Side-chain changes in a minibinder against a Streptomyces helicase

This site poses the problem of pairing with a strand's backbone, which needs hydrogen-bond partners, while also covering the largely nonpolar side chains of that strand and the nearby helices. The target is a DEAD/DEAH box helicase family protein from Streptomyces, possibly a single domain of it, and the binder has 63 residues. All structures and binding effects here are model predictions, and experiments might show otherwise.

Target: MTSSGLWRHQAEADDAIFRGDRATGTGKTRLAAVSARRLVPRGRVGVMVPTLELLTQTVETWRAMGHQEPMIAVCSLGADPLLETLGVRCTTNPTQLALWASASGPVTIFATY

Starting binder: QDILFIKFPKGKDALLQIEKSIDFEGFTFIVITEDGEPIEPVEAKIYEKDDNLYIELKPIKKQ

Co-folded model of the target and the binder:
Amino acid sequence: MTSSGLWRHQAEADDAIFRGDRATGTGKTRLAAVSARRLVPRGRVGVMVPTLELLTQTVETWRAMGHQEPMIAVCSLGADPLLETLGVRCTTNPTQLALWASASGPVTIFATY
Amino acid sequence: QDILFIKFPKGKDALLQIEKSIDFEGFTFIVITEDGEPIEPVEAKIYEKDDNLYIELKPIKKQ
Repeated sequence: MTSSGLWRHQAEADDAIFRGDRATGTGKTRLAAVSARRLVPRGRVGVMVPTLELLTQTVETWRAMGHQEPMIAVCSLGADPLLETLGVRCTTNPTQLALWASASGPVTIFATY
Repeated sequence: QDILFIKFPKGKDALLQIEKSIDFEGFTFIVITEDGEPIEPVEAKIYEKDDNLYIELKPIKKQ
């Protein structure tokens, strides 16, 4: 009876993350998103990404990791079907963003730079 | 090296509009680079200049 099961799970997860190629072209991006989530405290967080594509993949990865806090994406277009499926509201309207971000508690705003 | 400036271009500059609508001082920021590498969470100041939004980023922890 050892805690080696915990060690194996941790090692397997680290290997999978660092291998980074379970899906073509998305493995490296998922590793970056997982790493970014580990750096971010819970609370009110802003995440700046260089492209809409990377924004979407980061959200997808964080949701898959089980993070369910309200997420808002500031992006150039409205209804992105993937972001809607992930429970993320998209807007570039500042009044609407302020309304969505004014709730107390954790919230993450994703924006492109 | 202690201060990183990120400039957002004008035009469809949604962050410029966001800064006028919410209080960003309560937010912790992280930046994911063009290479997909995350930068550690930093303290940020947000200000507007010449139709651009500037975010001045500092490392929060390094003790």

At the outset, the binder's second strand hydrogen-bonds through T28, I30 and I32 to the backbone of target R44, G46 and M48. Each step alters the incumbent, meaning the best design so far, which is initially the starting binder. Changes always refer to binder residues.

Step 1. With I22→K, F29→I and I32→V, the predicted grip on the target is looser than before. In the incumbent, loop residue I22 lies against target A98 and A101, while on the second strand F29 covers target G46 and M48, and I32 reaches target A36, V47, V49 and L54. The variant cannot be placed reliably, so its contacts are unknown. Added charge and smaller nonpolar groups could each cost burial.

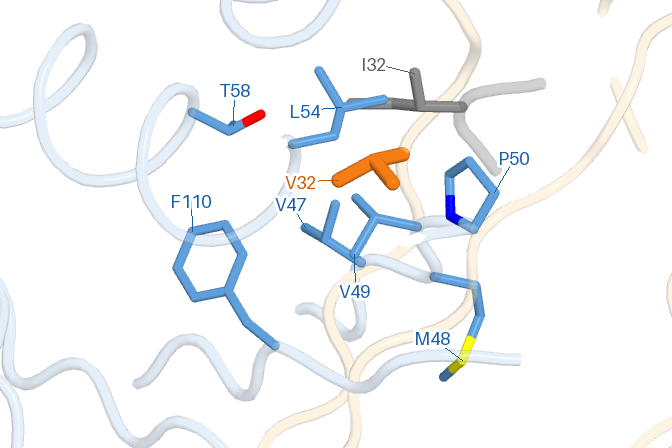
I32→V overlaid on the earlier pose near target V47, V49 and L54, with the old side chain gray, the new one orange and target residues blue. These views use one predicted model apiece and draw its polar contacts as dashes; a bond that most other predictions lack is treated as absent in the text.

Step 2. Together, Q17→E, I22→T, I32→R and E34→N are a predicted loss for binding. No dependable pose emerges. Helix residue Q17 has no lasting target contact to lose, whereas loop residue E34 rests on target P50. Arginine at 32 is a plausible culprit, since it brings charge to a position with nonpolar partners, but it is not tested alone.

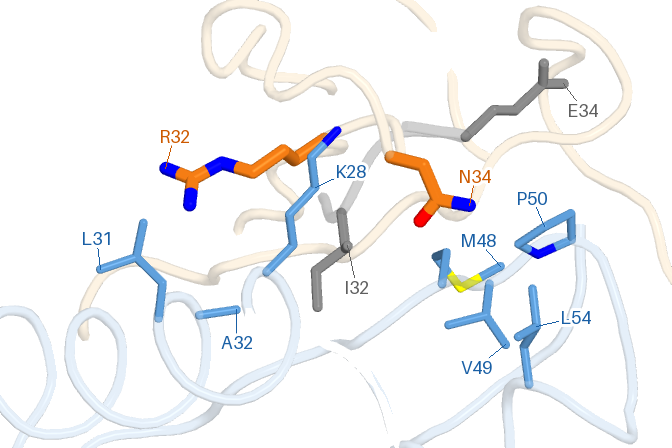
I32→R and E34→N near target V49, P50 and L54.

Step 3. The expected effect on affinity of A14→T, F27→I, F29→N and I55→T is detrimental. The variant's placement is uncertain. A14 and I55 make no regular contact in the incumbent, but loop residue F27 lies against target R44, V45, V107 and I109. Removing both that ring and the one at 29 probably leaves nonpolar surface uncovered.

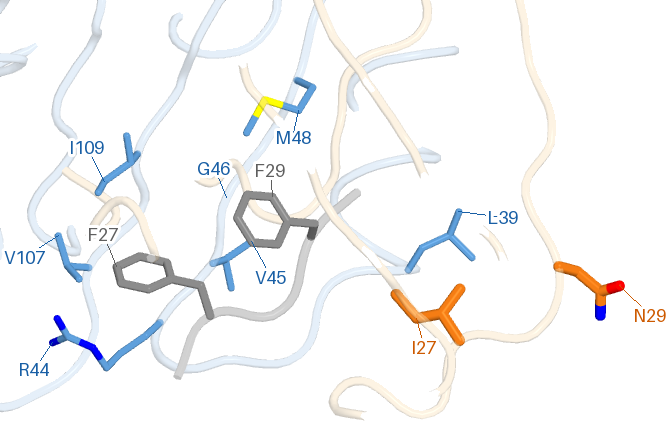
F27→I and F29→N overlaid on the earlier pose near target R44, V45, G46, M48 and I109.

Step 4. Relative to the incumbent, a variant with F29→M, E34→D and I55→K is predicted to bind worse. Its binding geometry is unresolved. Target G46 has no side chain, so the flat ring of binder F29 may cover it better than flexible methionine can. The shorter acid at 34 and the new charge on the fifth strand may also contribute.

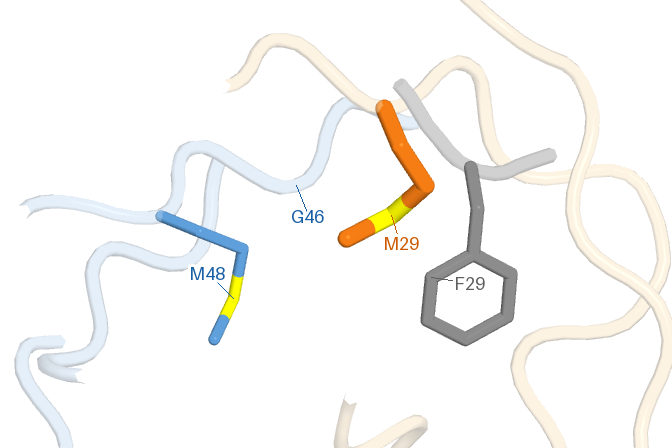
F29→M beside target G46 and M48.

Step 5. It would seem that I18→L, E34→K and P41→S leave predicted affinity about where it was. In the binder's helix, L18 settles against target P94, which isoleucine only grazes. K34 has just a glancing contact with target P50 and Y113, and S41 gives up the proline's contact with target L39. These small effects may cancel, and the incumbent stays.

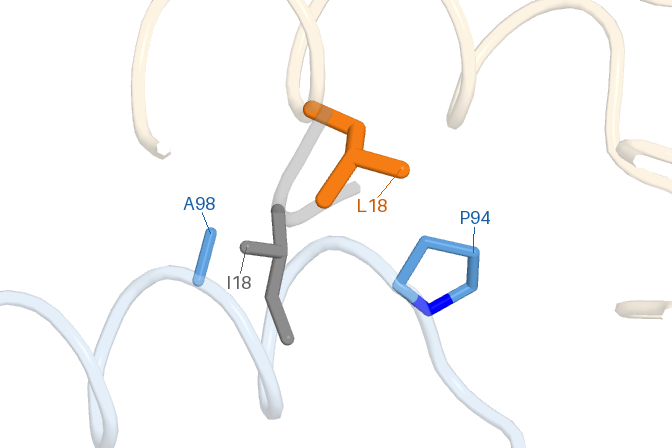
I18→L near target P94 and A98, with the old binder overlaid on the new pose.

Step 6. The variant with I6→P, F27→V and I30→V has a looser modelled grip than before. No trustworthy pose is found. The incumbent's I30 sits among target A36, L39, V40 and V47, and valines here and at 27 would fill less space. I6 has no regular target contact, but proline lacks a backbone NH and could disturb the binder's first strand.

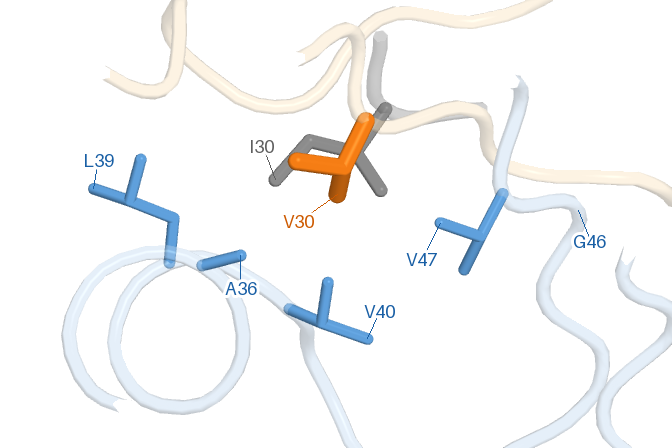
I30→V overlaid on the earlier pose among target A36, L39, V40 and V47.

Step 7. The set F8→T, I18→M, F27→L and I32→S is computed to be a loss for binding. The new contacts cannot be assigned. F8 and I18 contribute little direct contact in the incumbent, so suspicion falls more on the lost ring at 27 and on small, polar serine facing target V47, V49 and L54.

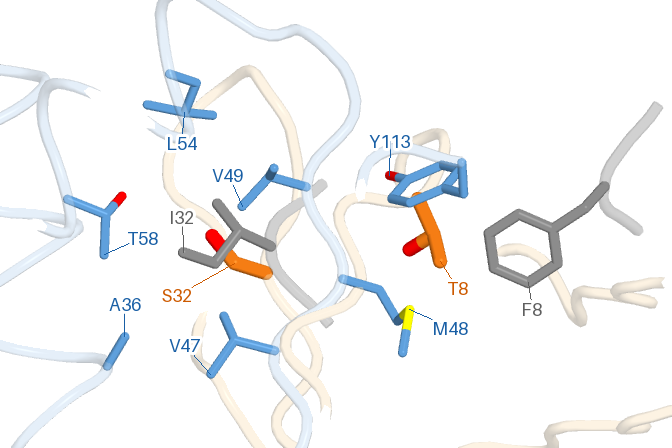
I32→S and F8→T overlaid on the earlier pose, with target V47, V49, L54 and Y113.

Step 8. For G26→L, V31→S and I32→L, essentially no effect on affinity is expected. L32 keeps the backbone hydrogen bonds and its contacts with target V47, V49 and L54, trading A36 for T58. This suggests that position 32 accepts another nonpolar side chain of equal size. S31 loses valine's packing against target Y113 and only brushes M48, while loop position 26 still just skims target R44. None of the changes is kept.

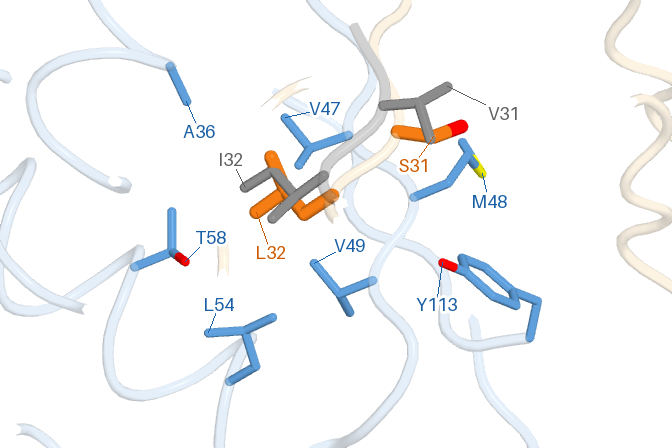
I32→L and V31→S near target V47, M48, L54, T58 and Y113.

Step 9. Relative to the incumbent, the combination I6→S, F8→V, L15→Y and F27→E is expected to bind worse. It yields no reliable pose. Only F27 of these has steady target contacts beforehand. Glutamate might pair with target R44, but is a poor match for V45, V107 and I109. The other changes could affect the binder's own fold.

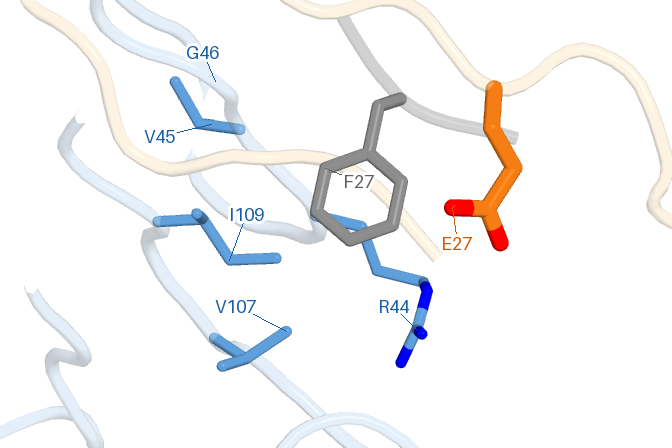
F27→E overlaid on the earlier pose near target R44, V45, V107 and I109.

Step 10. It would seem that G11→T, I18→L, P38→V and L57→V leave predicted affinity higher. Loop residue T11 gains a hydrogen bond to target T95, L18 now lies against target P94, L97 and A98, and V57 reaches target M48 from the fifth strand. On the third strand, V38 keeps target A32, A36 and L39 but loses S35. Binder S21 also bonds to the backbone of target A98, and binder I22 moves from target A98 and A101 to I109. Closer seating against the target's helix may explain the gain, although L18 brings no net benefit among its companions in step 5. This variant becomes the incumbent.

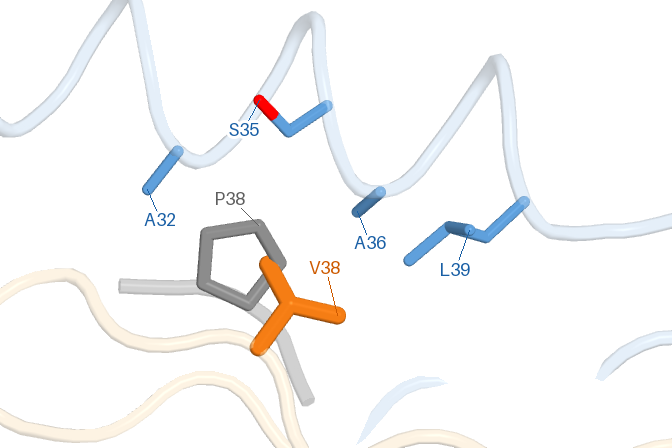
P38→V beside target A32, S35, A36 and L39.

Step 11. With A14→Y, F29→L and E34→D, the computed grip is looser than before. Where the helix alanine touches target P94, tyrosine instead reaches target V74 and hydrogen-bonds to T112. L29 and D34 retain their predecessors' partners. The binder shifts, gaining a salt bridge from its E37 to target K28, but its L4 leaves target Y113 and its I6 leaves target M48 and A111. The bulky tyrosine may displace the first strand at a cost the new bonds do not repay.

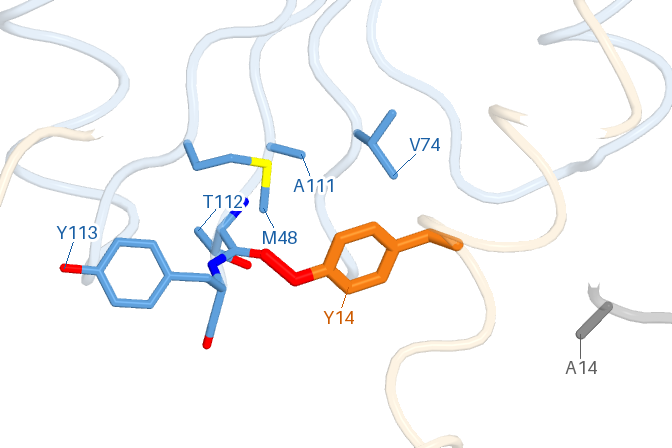
A14→Y near target V74 and T112, with the old binder overlaid on the new pose.

Step 12. Taken together, F8→I, Q17→M, T28→M and I55→V are an expected loss for binding. The pose is left in doubt. In this incumbent F8 covers target V74, P94 and L97, which isoleucine may not span. T28 rests on target P41, and methionine lacks the β-branching that favors a strand. Positions 17 and 55 have only marginal contacts to lose.

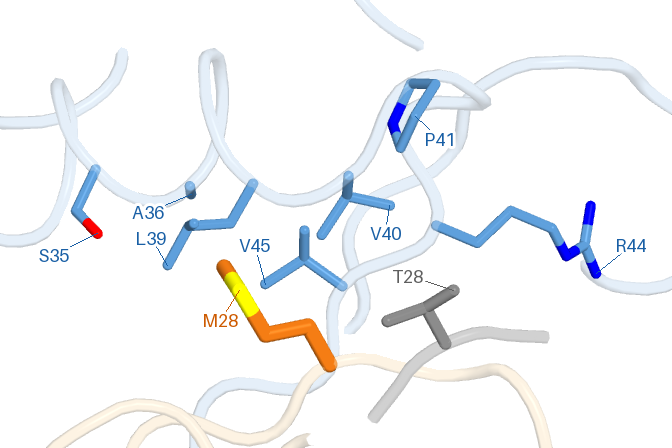
T28→M near target V40, P41 and R44.

Step 13. The predicted effect on affinity of F27→R, T28→V, D35→E and I55→L is strongly detrimental. The variant has no well-defined placement. Arginine at 27 would put positive charge beside target R44 and against a nonpolar patch. The other changes are milder: V28 keeps threonine's shape without its hydroxyl, and D35 and I55 only graze target K28 and M48, respectively.

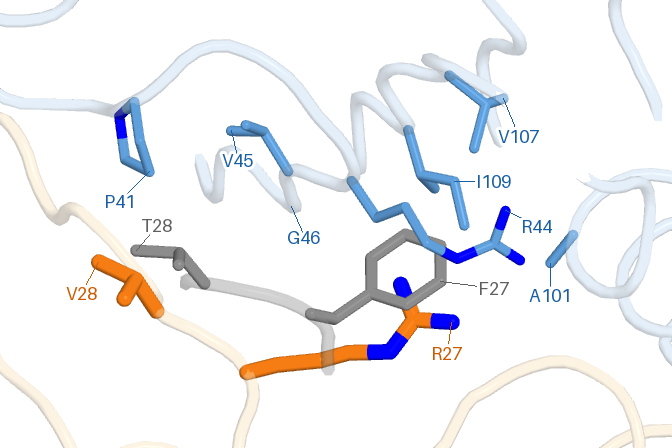
T28→V and F27→R overlaid on the earlier pose near target P41, R44, V107 and I109.

Step 14. Relative to the incumbent, a design carrying A14→G, Q17→N, F27→W and E34→K is predicted to bind better. W27 keeps the phenylalanine's partners and extends to target A101, while N17 hydrogen-bonds to target T95, which glutamine only skims. G14 and K34 loosen their contacts with target P94 and P50, respectively, and binder I22 loses target L97. The larger ring and the new bond are the likeliest contributors, though neither is isolated. All of these changes are carried forward.

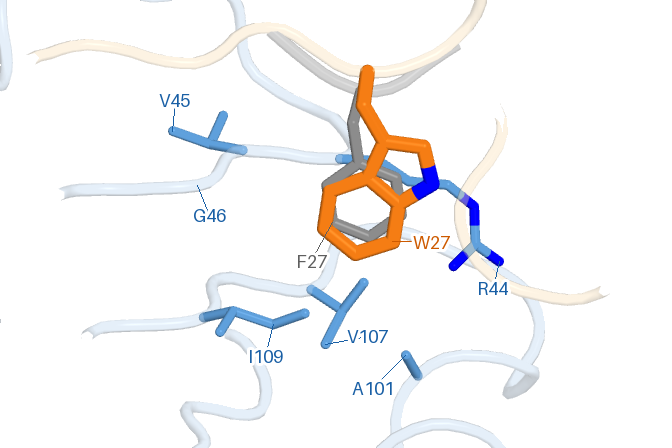
F27→W against target R44, V45, A101, V107 and I109.

Step 15. It would seem that V31→I, V38→L and E43→D leave modelled affinity lower. I31 adds target M48 to its contact with Y113, L38 adds target A32 and S35, and position 43 still has no regular contact. Elsewhere binder I22 gains target L97, A98 and A101, but binder T11, N17 and L18 lose their holds on target P94, T95 and L97, respectively. Local gains may come at the expense of the helix's seating.

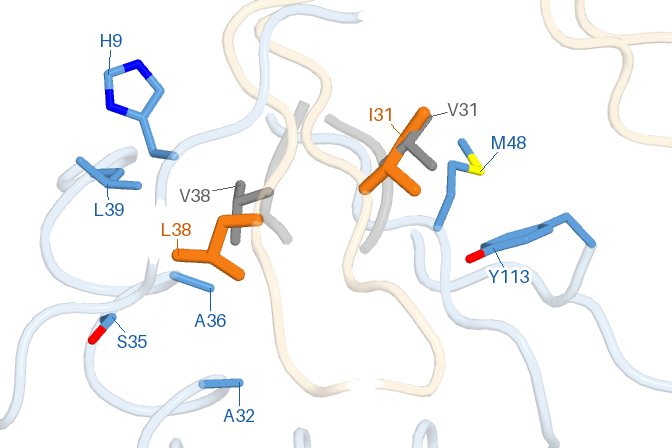
V38→L and V31→I near target A32, S35, L39, M48 and Y113.

Step 16. The variant with P9→M, I30→K and D35→Q has a looser predicted grip than before. K30 preserves the backbone hydrogen bonds but leaves target A36, V40 and V47 for V45. Binder T28 also loses target P41, and binder I32 and V38 lose target A36. M9, like proline, only brushes target T92 and P94, and Q35 drops a faint contact with target K28. Strand pairing apparently does not make up for lost nonpolar packing.

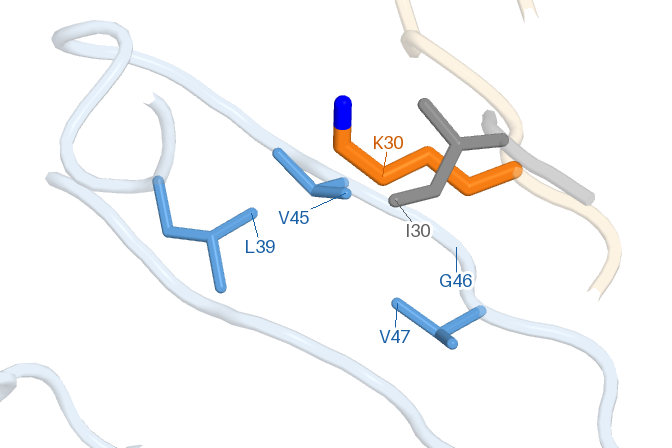
I30→K near target V45, G46 and V47, with the old binder overlaid on the new pose.

Step 17. The set F8→W, T11→Y, T28→D and I30→G is a large predicted loss for binding. No credible pose results. Glycine removes the side chain that meets target A36, V40 and V47, and both it and aspartate are poor strand formers. The larger rings at 8 and 11 may also crowd the region around target P94.

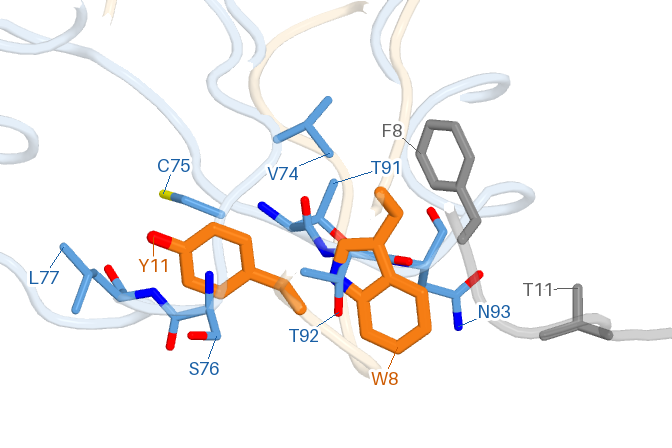
F8→W and T11→Y overlaid on the earlier pose near target V74, T92 and N93.

Step 18. The expected effect on affinity of L4→Y, V31→I and L53→I is strongly beneficial. On the first strand, Y4 meets target M48 and Y113, as leucine does, and I31 now touches both. On the fifth strand, I53 keeps leucine's contact with target P94, and elsewhere binder E40 gains target L39. The tyrosine ring may cover its partners more fully, but the contacts do not explain so large a gain, and I31 also appears in the weaker variant of step 15. This design becomes the incumbent.

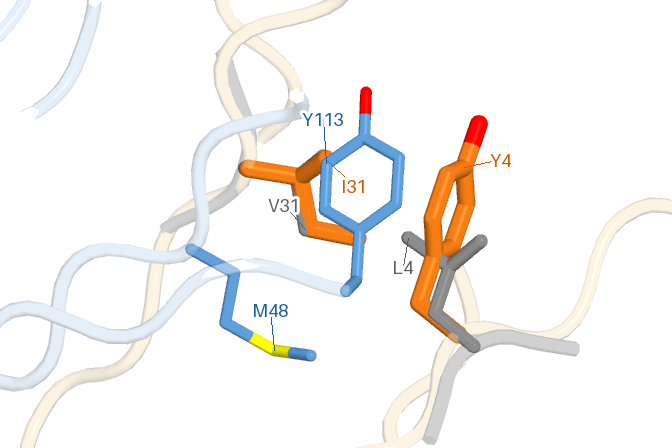
L4→Y and V31→I against target M48 and Y113.

Step 19. Relative to the incumbent, the combination N17→E, F29→Y, V38→A and I53→Y is computed to bind far worse. Its position on the target is uncertain. Glutamate may not reproduce the bond from N17 to target T95, and alanine offers less to target S35, A36 and L39. The tyrosines add bulk and hydroxyl groups beside target G46 and P94, where there may be no room.

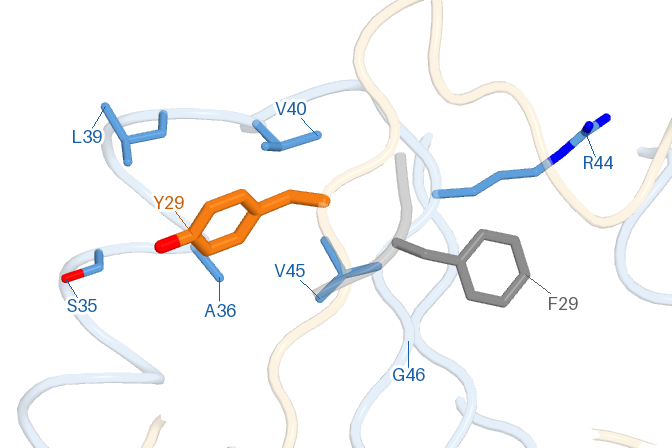
F29→Y near target R44, V45 and G46.

The best design overall is that of step 18, which also carries the changes of steps 10 and 14. It is predicted to bind far better than the starting binder, and its interface is modelled with confidence.

Final binder: QDIYFIKFPKTKDGLLNLEKSIDFEGWTFIIITKDGEVIEPVEAKIYEKDDNIYIEVKPIKKQ

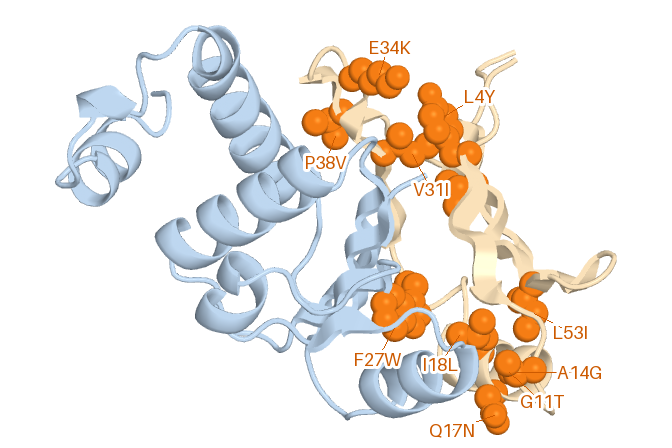
The final complex, with the target pale blue, the binder pale orange and side chains that differ from the start as orange spheres.

Because changes always come in groups, preferences at single positions are inferences. The predictions favor a binder strand paired with target R44, G46 and M48, carrying threonine at 28, phenylalanine at 29, isoleucine at 30 and isoleucine or leucine at 32. The last two positions fill the nonpolar surface around target V47. Binder position 27 favors a large aromatic ring, with tryptophan in the best design, against target R44, V45, A101, V107 and I109.

Around this core, the predictions favor binder Y4 and I31 over target M48 and Y113, binder F8 and L18 against target P94 and L97, and binder V38 against target A36 and L39. Small polar side chains at binder 17 and 21 supply hydrogen bonds to target T95 and the backbone of A98. The things to avoid are charged or smaller side chains at binder 27, 30 and 32, replacement of binder F8, T28 or F29, and added bulk that makes new contacts while unseating existing ones.